# A minibinder against a DUF309 domain-containing protein

The starting design is a 75-residue helical minibinder set against a largely helical face of a DUF309 domain-containing protein from Bacteriovoracales. The structures are computer predictions, as is every effect described here, and none has been checked by experiment.

Target: MTSKYYYGQFTEEHLKLLKTGISLYNEEKFWECHEEVEDLWLADYGDDARYVYWVVIQVATSLYHYLDDNLNGAEGMIRKAKRKLEICEKKNVETELLYKYLSWEKFKKIIRKIPEKSKIEDYNELYSFKFKNPNHWDKL

Starting design: SEEERKARQKAFVEYKLKQWADYIKYLAKEYGVSVEEVREIVREIFEESAASGEFDDIDAVEARVEELKAEKDAQ

Folding the sequences together gives this model.
């Protein structure tokens, strides 16, 4: 009936709401992903779980800049995303749902491989990364 | 043209103010400051964002609202 997770953790409801944003991300519609997930972030005020949304927003925005050949924009956003990943870990926001449905281990590794002083090609692996197909989340 | 650029920037800012309207009210309540003051902070940040081409100024909004609260407490 209710989630087995505590308030502030990433739950099944958060995952369900994020589905559209992840689909947009996988279609490389990064601006649309940013706007979709920002709406979720704005609506989820007071909830630490929204830091997961924040990571997705900032990575999508970084890739938007990457496609625009704007290294400064891409670098600034990925730096912010790295800080949000640390907050997710520090605040105990992460649940097994992230690892099972969002490829969270691989996602974090790819983000963290991008150096603080970067080149545009350092984003190629992140750009190639796709989340697991969200159409299969509801039956798990 | 410059006129077209300014019109697009103004439209962007108006869109963001509408998107953020409920959150602006939330921040005003949480920090004990007026809705108008928070709206102006959000407007300024998205005006800067529209001019610079950067997106995702969430970090900046919260920092500026905290700063506003601190300034009021010091008065």
């Amino acid at each position: 009936m209710t989630s087995k997770y505590y308030y502030g953790q990433f739950t099944e409801e958060h995952l369900k709401l994020l589905k559209t944003g992840i689909s947009l991300y996988n279609e490389e519609k990064f601006w649309e992903c940013h706007e979709e997930v920002e709406d979720l972030w704005l609506a989820d005020y007071g909830d630490d779980a929204r830091y997961v949304y924040w990571v997705v927003i900032q990575v999508a925005t970084s890739l938007y800049h990457y496609l625009d050949d704007n290294l400064n924009g891409a670098e600034g956003m990925i730096r912010k995303a790295k800080r949000k990943l640390e907050i997710c870990e520090k605040k105990n926001v992460e649940t097994e749902l992230l690892y099972k449905y969002l490829s969270w281990e691989k996602f974090k590794k790819i983000i963290r491989k991008i150096p603080e002083k970067s080149k545009i090609e350092d984003y190629n692996e992140l750009y190639s990364f796709k989340f697991k197909n969200p159409n299969h989340w509801d039956k798990l | 043209s410059e006129e077209e650029r300014k019109a697009r920037q103004k439209a962007f800012v108006e869109y963001k103010l509408k998107q953020w309207a409920d959150y602006i009210k939330y921040l005003a309540k949480e920090y004990g400051v007026s809705v108008e003051e928070v709206r102006e902070i959000v407007r300024e940040i998205f005006e800067e964002s529209a001019a610079s081409g950067e997106f995702d100024d969430i970090d900046a909004v919260e920092a500026r609202v905290e700063e506003l609260k601190a300034e009021k407490d010091a008065q």

On the binder's helix 1, Tyr15, Lys16, Gln19 and Trp20 make polar contacts with an acidic patch formed by the target's Glu35, Glu38 and Asp39. Further along, binder Tyr23 and Tyr26 rest against target Tyr45. Binder Phe12 and the loop residue Phe55 cover target Trp31. On helix 3, Ile58 meets the target's Trp41 and Trp54, while Asp59 and Glu62 pair with its Lys84 and Arg50, respectively.

All mutations are in the binder, and each variant is built on and compared with the incumbent, the best design up to that point.

## Along helix 1

Y23F is a poorer predicted binder. The phenyl ring still lies against the target's Trp41, Leu42 and Tyr45, but it loses the hydrogen bond and packing that tyrosine makes with target Arg50. The hydroxyl seems useful where this hydrophobic surface meets a charged side chain.

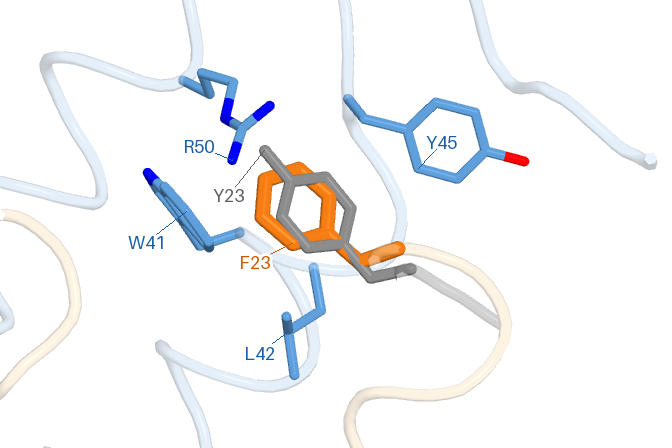
Y23F beside target Trp41, Leu42, Tyr45 and Arg50, with the old side chain in gray, the new one in orange and target residues in blue. Throughout, dashed lines are the polar contacts of just the one model drawn; some don't hold up in repeat predictions, and the text doesn't count them.

With K16S, predicted affinity decreases sharply. Lysine forms salt bridges with the target's Glu35 and Glu38, whereas the short, neutral serine makes no lasting contact. Binder Gln19 also lets go of target Glu35 and Leu42, so the effect may spread along the helix.

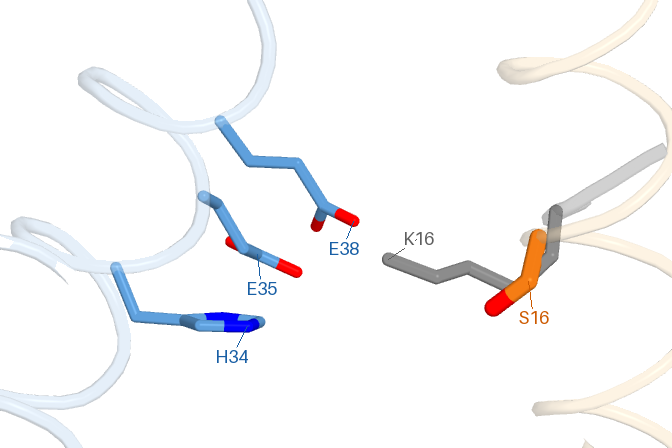
K16S with target His34, Glu35 and Glu38.

## The loop and the start of helix 3

E54H+D56E+D59Q is expected to be a much weaker binder. In the loop, His54 gains packing on target Trp31, and Glu56, like the aspartate it replaces, only grazes the target. On helix 3, Gln59 gives up aspartate's hydrogen bond to target Gln58 and its salt bridge to Lys84. That loss is a plausible cause, though this variant cannot separate the mutations.

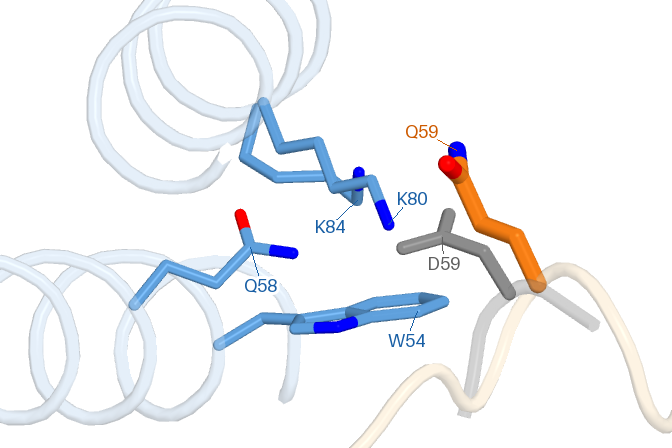
D59Q with target Trp54, Gln58, Lys80 and Lys84.

D59N alone is predicted to be severely damaging. Asparagine is nearly the size of aspartate but uncharged, and it keeps neither the bond to target Gln58 nor the bridge to Lys84. This suggests that the site needs the carboxylate itself.

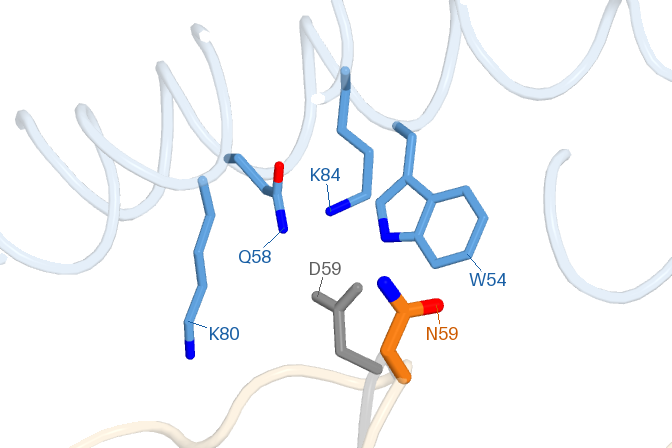
D59N with target Trp54, Gln58, Lys80 and Lys84.

D59F is a far poorer predicted binder. No reliable placement emerges for this variant, so its contacts cannot be read. A phenyl ring could not, however, reproduce aspartate's polar bonds to target Gln58 and Lys84.

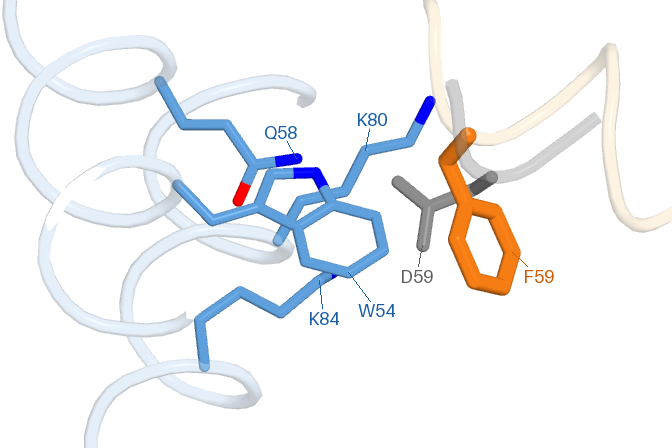
D59F with target Trp54, Gln58, Lys80 and Lys84.

## The target's acidic patch and neighboring tryptophans

Q19R leaves predicted affinity essentially unchanged. Glutamine hydrogen-bonds to the target's Glu35 and Asp39 and leans on Leu42. Arginine forms salt bridges with Glu38 and Asp39 and bonds to the Glu35 backbone, but it leaves Leu42, while binder Phe55 slips off target Tyr64. Gains and losses may cancel, and the starting design remains the incumbent.

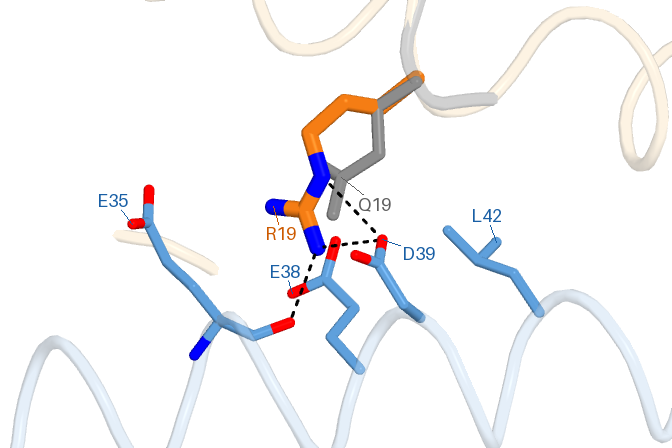
Q19R with target Glu35, Glu38, Asp39 and Leu42.

Y15L+K16N+I58T causes a large decrease in predicted affinity. Leu15 cannot make tyrosine's hydrogen bond to target Glu35, Asn16 loses the lysine's salt bridges, and binder Gln19 disengages too. Thr58 retains packing on target Trp41 and Trp54 and adds a hydrogen bond to the latter. Losing hold of the acidic patch is the likely problem, although threonine's own effect is unknown.

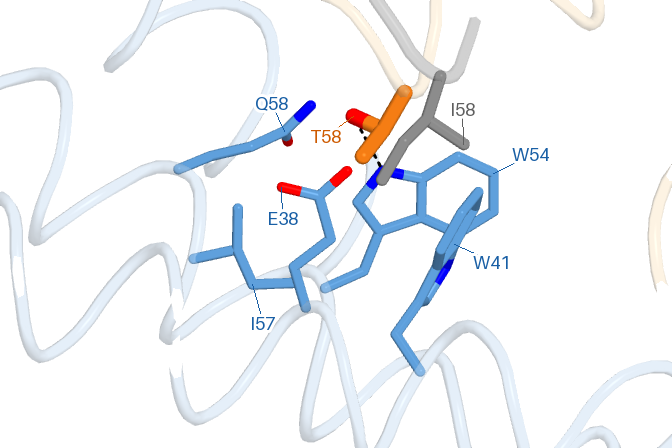
I58T with target Glu38, Trp41, Trp54, Ile57 and Gln58.

K16A is expected to be a much weaker binder. The salt bridges to target Glu35 and Glu38 disappear, and binder Gln19 again loses its contacts. Alanine suits helices well, so the common problem with alanine, serine and asparagine here is probably the missing reach and positive charge.

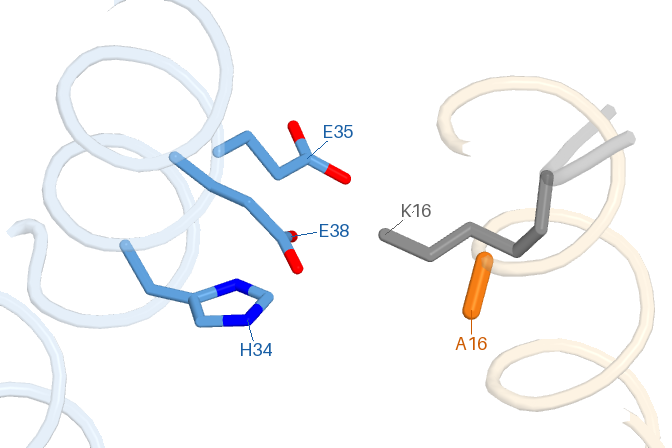
K16A with target His34, Glu35 and Glu38.

I58Q increases predicted affinity and becomes the incumbent. Glutamine preserves isoleucine's packing on the target's Trp41 and Trp54, and its amide adds hydrogen bonds to His34 and Glu38. Binder Trp20 loses its hydrogen bond to target Glu38 but gains packing on Trp41, and binder Gln19 releases target Glu35. Position 58 appears to suit a side chain that can lie along aromatic rings and still reach polar partners.

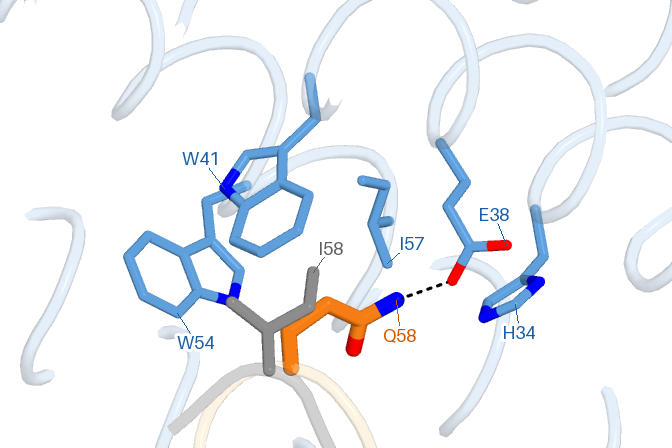
I58Q with target His34, Glu38, Trp41, Trp54 and Ile57.

## Helices 3 and 1 on either side of target Trp41

On this background, D59S is predicted to be highly damaging. The incumbent's aspartate packs on target Trp54 and bonds to target Gln58 and Lys84, while serine only brushes Trp54 and Lys84. The binder's own Gln58 also loses its hydrogen bond to target His34, hinting that Asp59 helps position its neighbor.

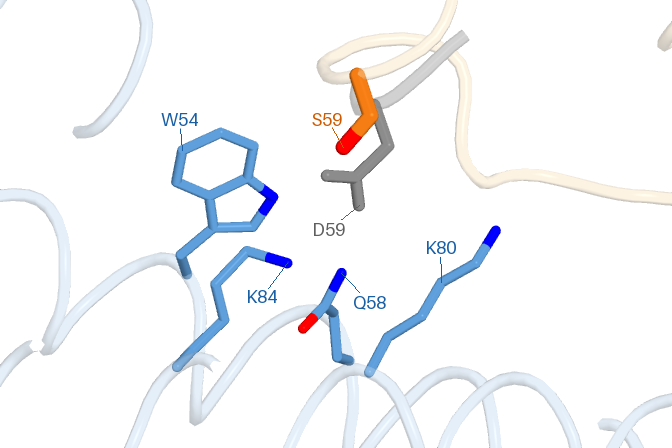
D59S with target Trp54, Gln58, Lys80 and Lys84.

Predicted affinity decreases steeply with Y23L. Leucine touches the target's Trp41, Leu42 and Tyr45, just as tyrosine does in this incumbent, so the local contacts do not explain the drop. Elsewhere, binder Trp20 leaves target Glu38 and binder Gln58 leaves target His34. A broad, flat ring may seat the interface better than a branched chain.

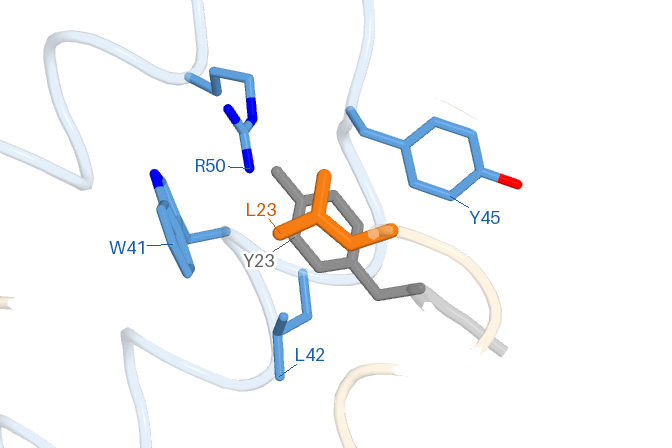
Y23L with target Trp41, Leu42, Tyr45 and Arg50.

Q19K is a better predicted binder and takes over as the incumbent. Where glutamine bonds only to target Asp39, lysine forms salt bridges with Glu35, Glu38 and Asp39 and a hydrogen bond to the Glu35 backbone. It keeps the packing on Leu42, and binder Tyr15 regains its bond to target Glu35. Since arginine made no predicted difference, charge alone is probably insufficient. Lysine's slimmer end may fit better, though the two were tried on different backgrounds.

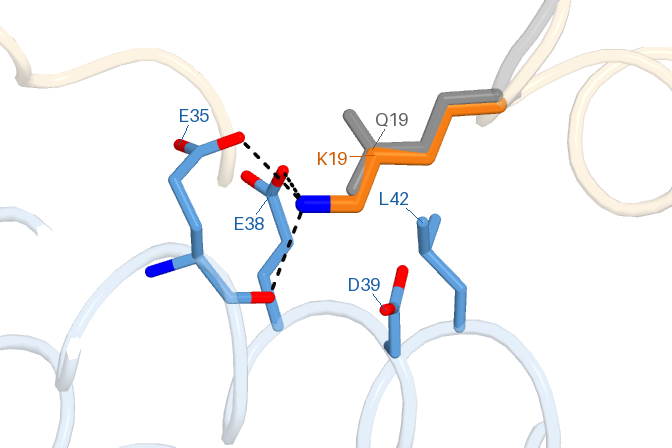
Q19K with target Glu35, Glu38, Asp39 and Leu42.

## The target's aromatic surfaces and Lys84

R5K+F55Y+E62L is predicted to be advantageous, and all three mutations carry forward. Position 5 has no persistent target contact before or after, and Tyr55 covers target Trp31 and Tyr64 as phenylalanine does. The clearest change is at position 62, where a glutamate that by now only skims the target gives way to a leucine packed on target Trp41 and Trp54. This hydrophobic contact could explain the gain, but no variant isolates it.

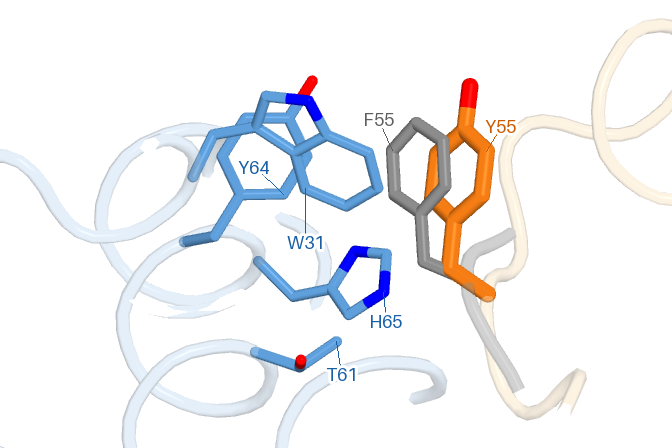
F55Y with target Trp31, Thr61, Tyr64 and His65.

Y23N+Y55S+D56N is expected to be a far weaker binder. Asn23 holds only target Leu42, abandoning Trp41, Tyr45 and Arg50. Ser55 trades packing on target Trp31 and Tyr64 for a hydrogen bond to His65. Asn56 loses the incumbent's packing on target Met77 and Lys80, along with the Lys80 salt bridge. The new hydrogen bonds apparently cannot offset these losses, whose individual shares are unknown.

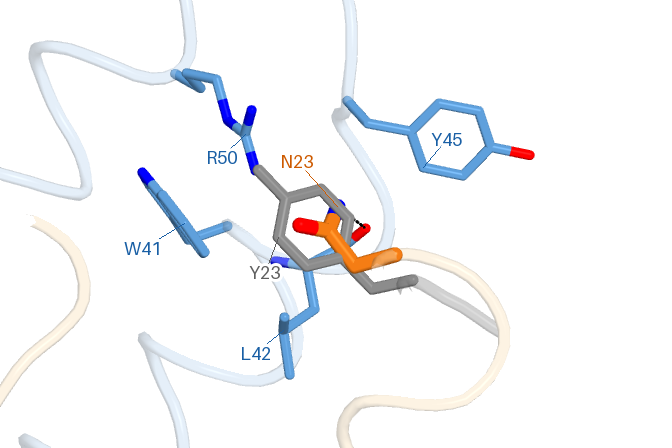
Y23N with target Trp41, Leu42, Tyr45 and Arg50.

D59Y greatly decreases predicted affinity. Tyrosine makes only glancing contact with target Trp54 and Lys80, and its hydroxyl replaces neither of aspartate's bonds to target Gln58 and Lys84. The nearby tryptophan does not seem to make this a site for a ring.

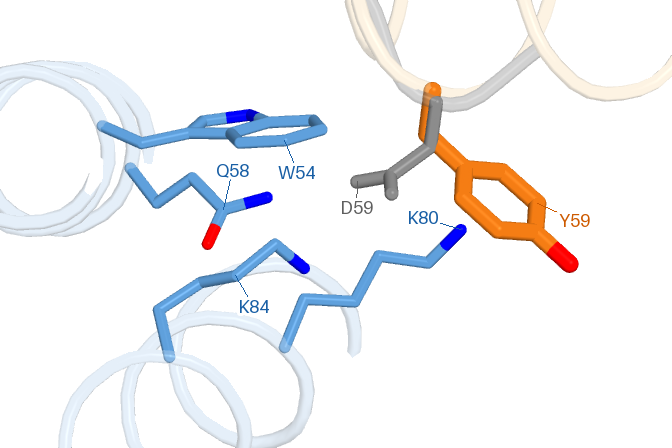
D59Y with target Trp54, Gln58, Lys80 and Lys84.

D59N, now on the current incumbent, is again a much poorer predicted binder. Asparagine does hydrogen-bond to target Lys84 this time, but the salt bridge, the bond to target Gln58 and the packing on Trp54 are gone. Binder Asp57 also comes close to the like-charged target Glu38. A neutral hydrogen bond appears to be a poor substitute for the ion pair.

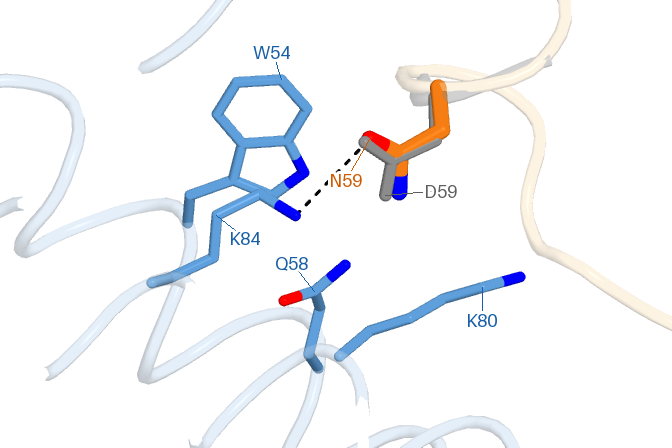
D59N with target Trp54, Gln58, Lys80 and Lys84.

## The resulting complex

The best design is R5K+Q19K+F55Y+I58Q+E62L. It is a far better predicted binder than the start, and its interface is modelled with confidence.

Final design: SEEEKKARQKAFVEYKLKKWADYIKYLAKEYGVSVEEVREIVREIFEESAASGEYDDQDAVLARVEELKAEKDAQ

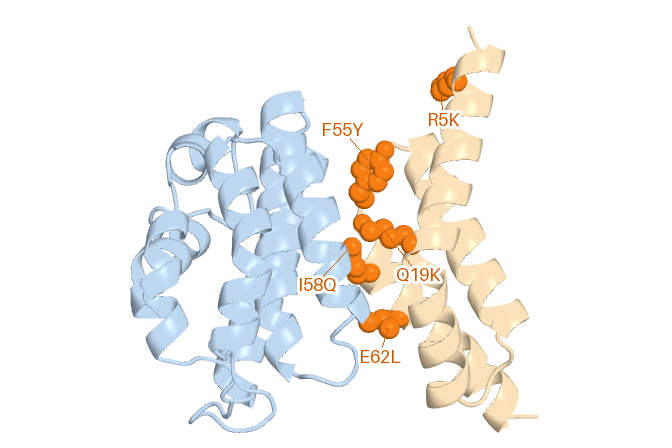
The whole final complex, with the target in pale blue, the binder in pale orange and side chains that differ from the start as orange spheres.

## What the target wants from a binder

The predictions favor lysines at binder positions 16 and 19, facing the target's acidic Glu35, Glu38 and Asp39, with Tyr15 bonding alongside. They favor aspartate at 59, paired with target Gln58 and Lys84. Tyrosine is preferred at 23, where its ring covers target Trp41, Leu42 and Tyr45 and its hydroxyl can reach Arg50. At 58, glutamine combines packing on the target's tryptophans with hydrogen bonds to His34 and Glu38.

Leucine at 62, an aromatic ring at 55 and aspartate at 56 also look suitable, though the evidence comes only from combined mutations. Binder Trp20 and Tyr26 contribute packing but are never varied.

The predictions argue against short, neutral side chains at 16 and against removing the ring or hydroxyl at 23. They argue most consistently against neutral replacements for Asp59, whether small, similar in shape or aromatic.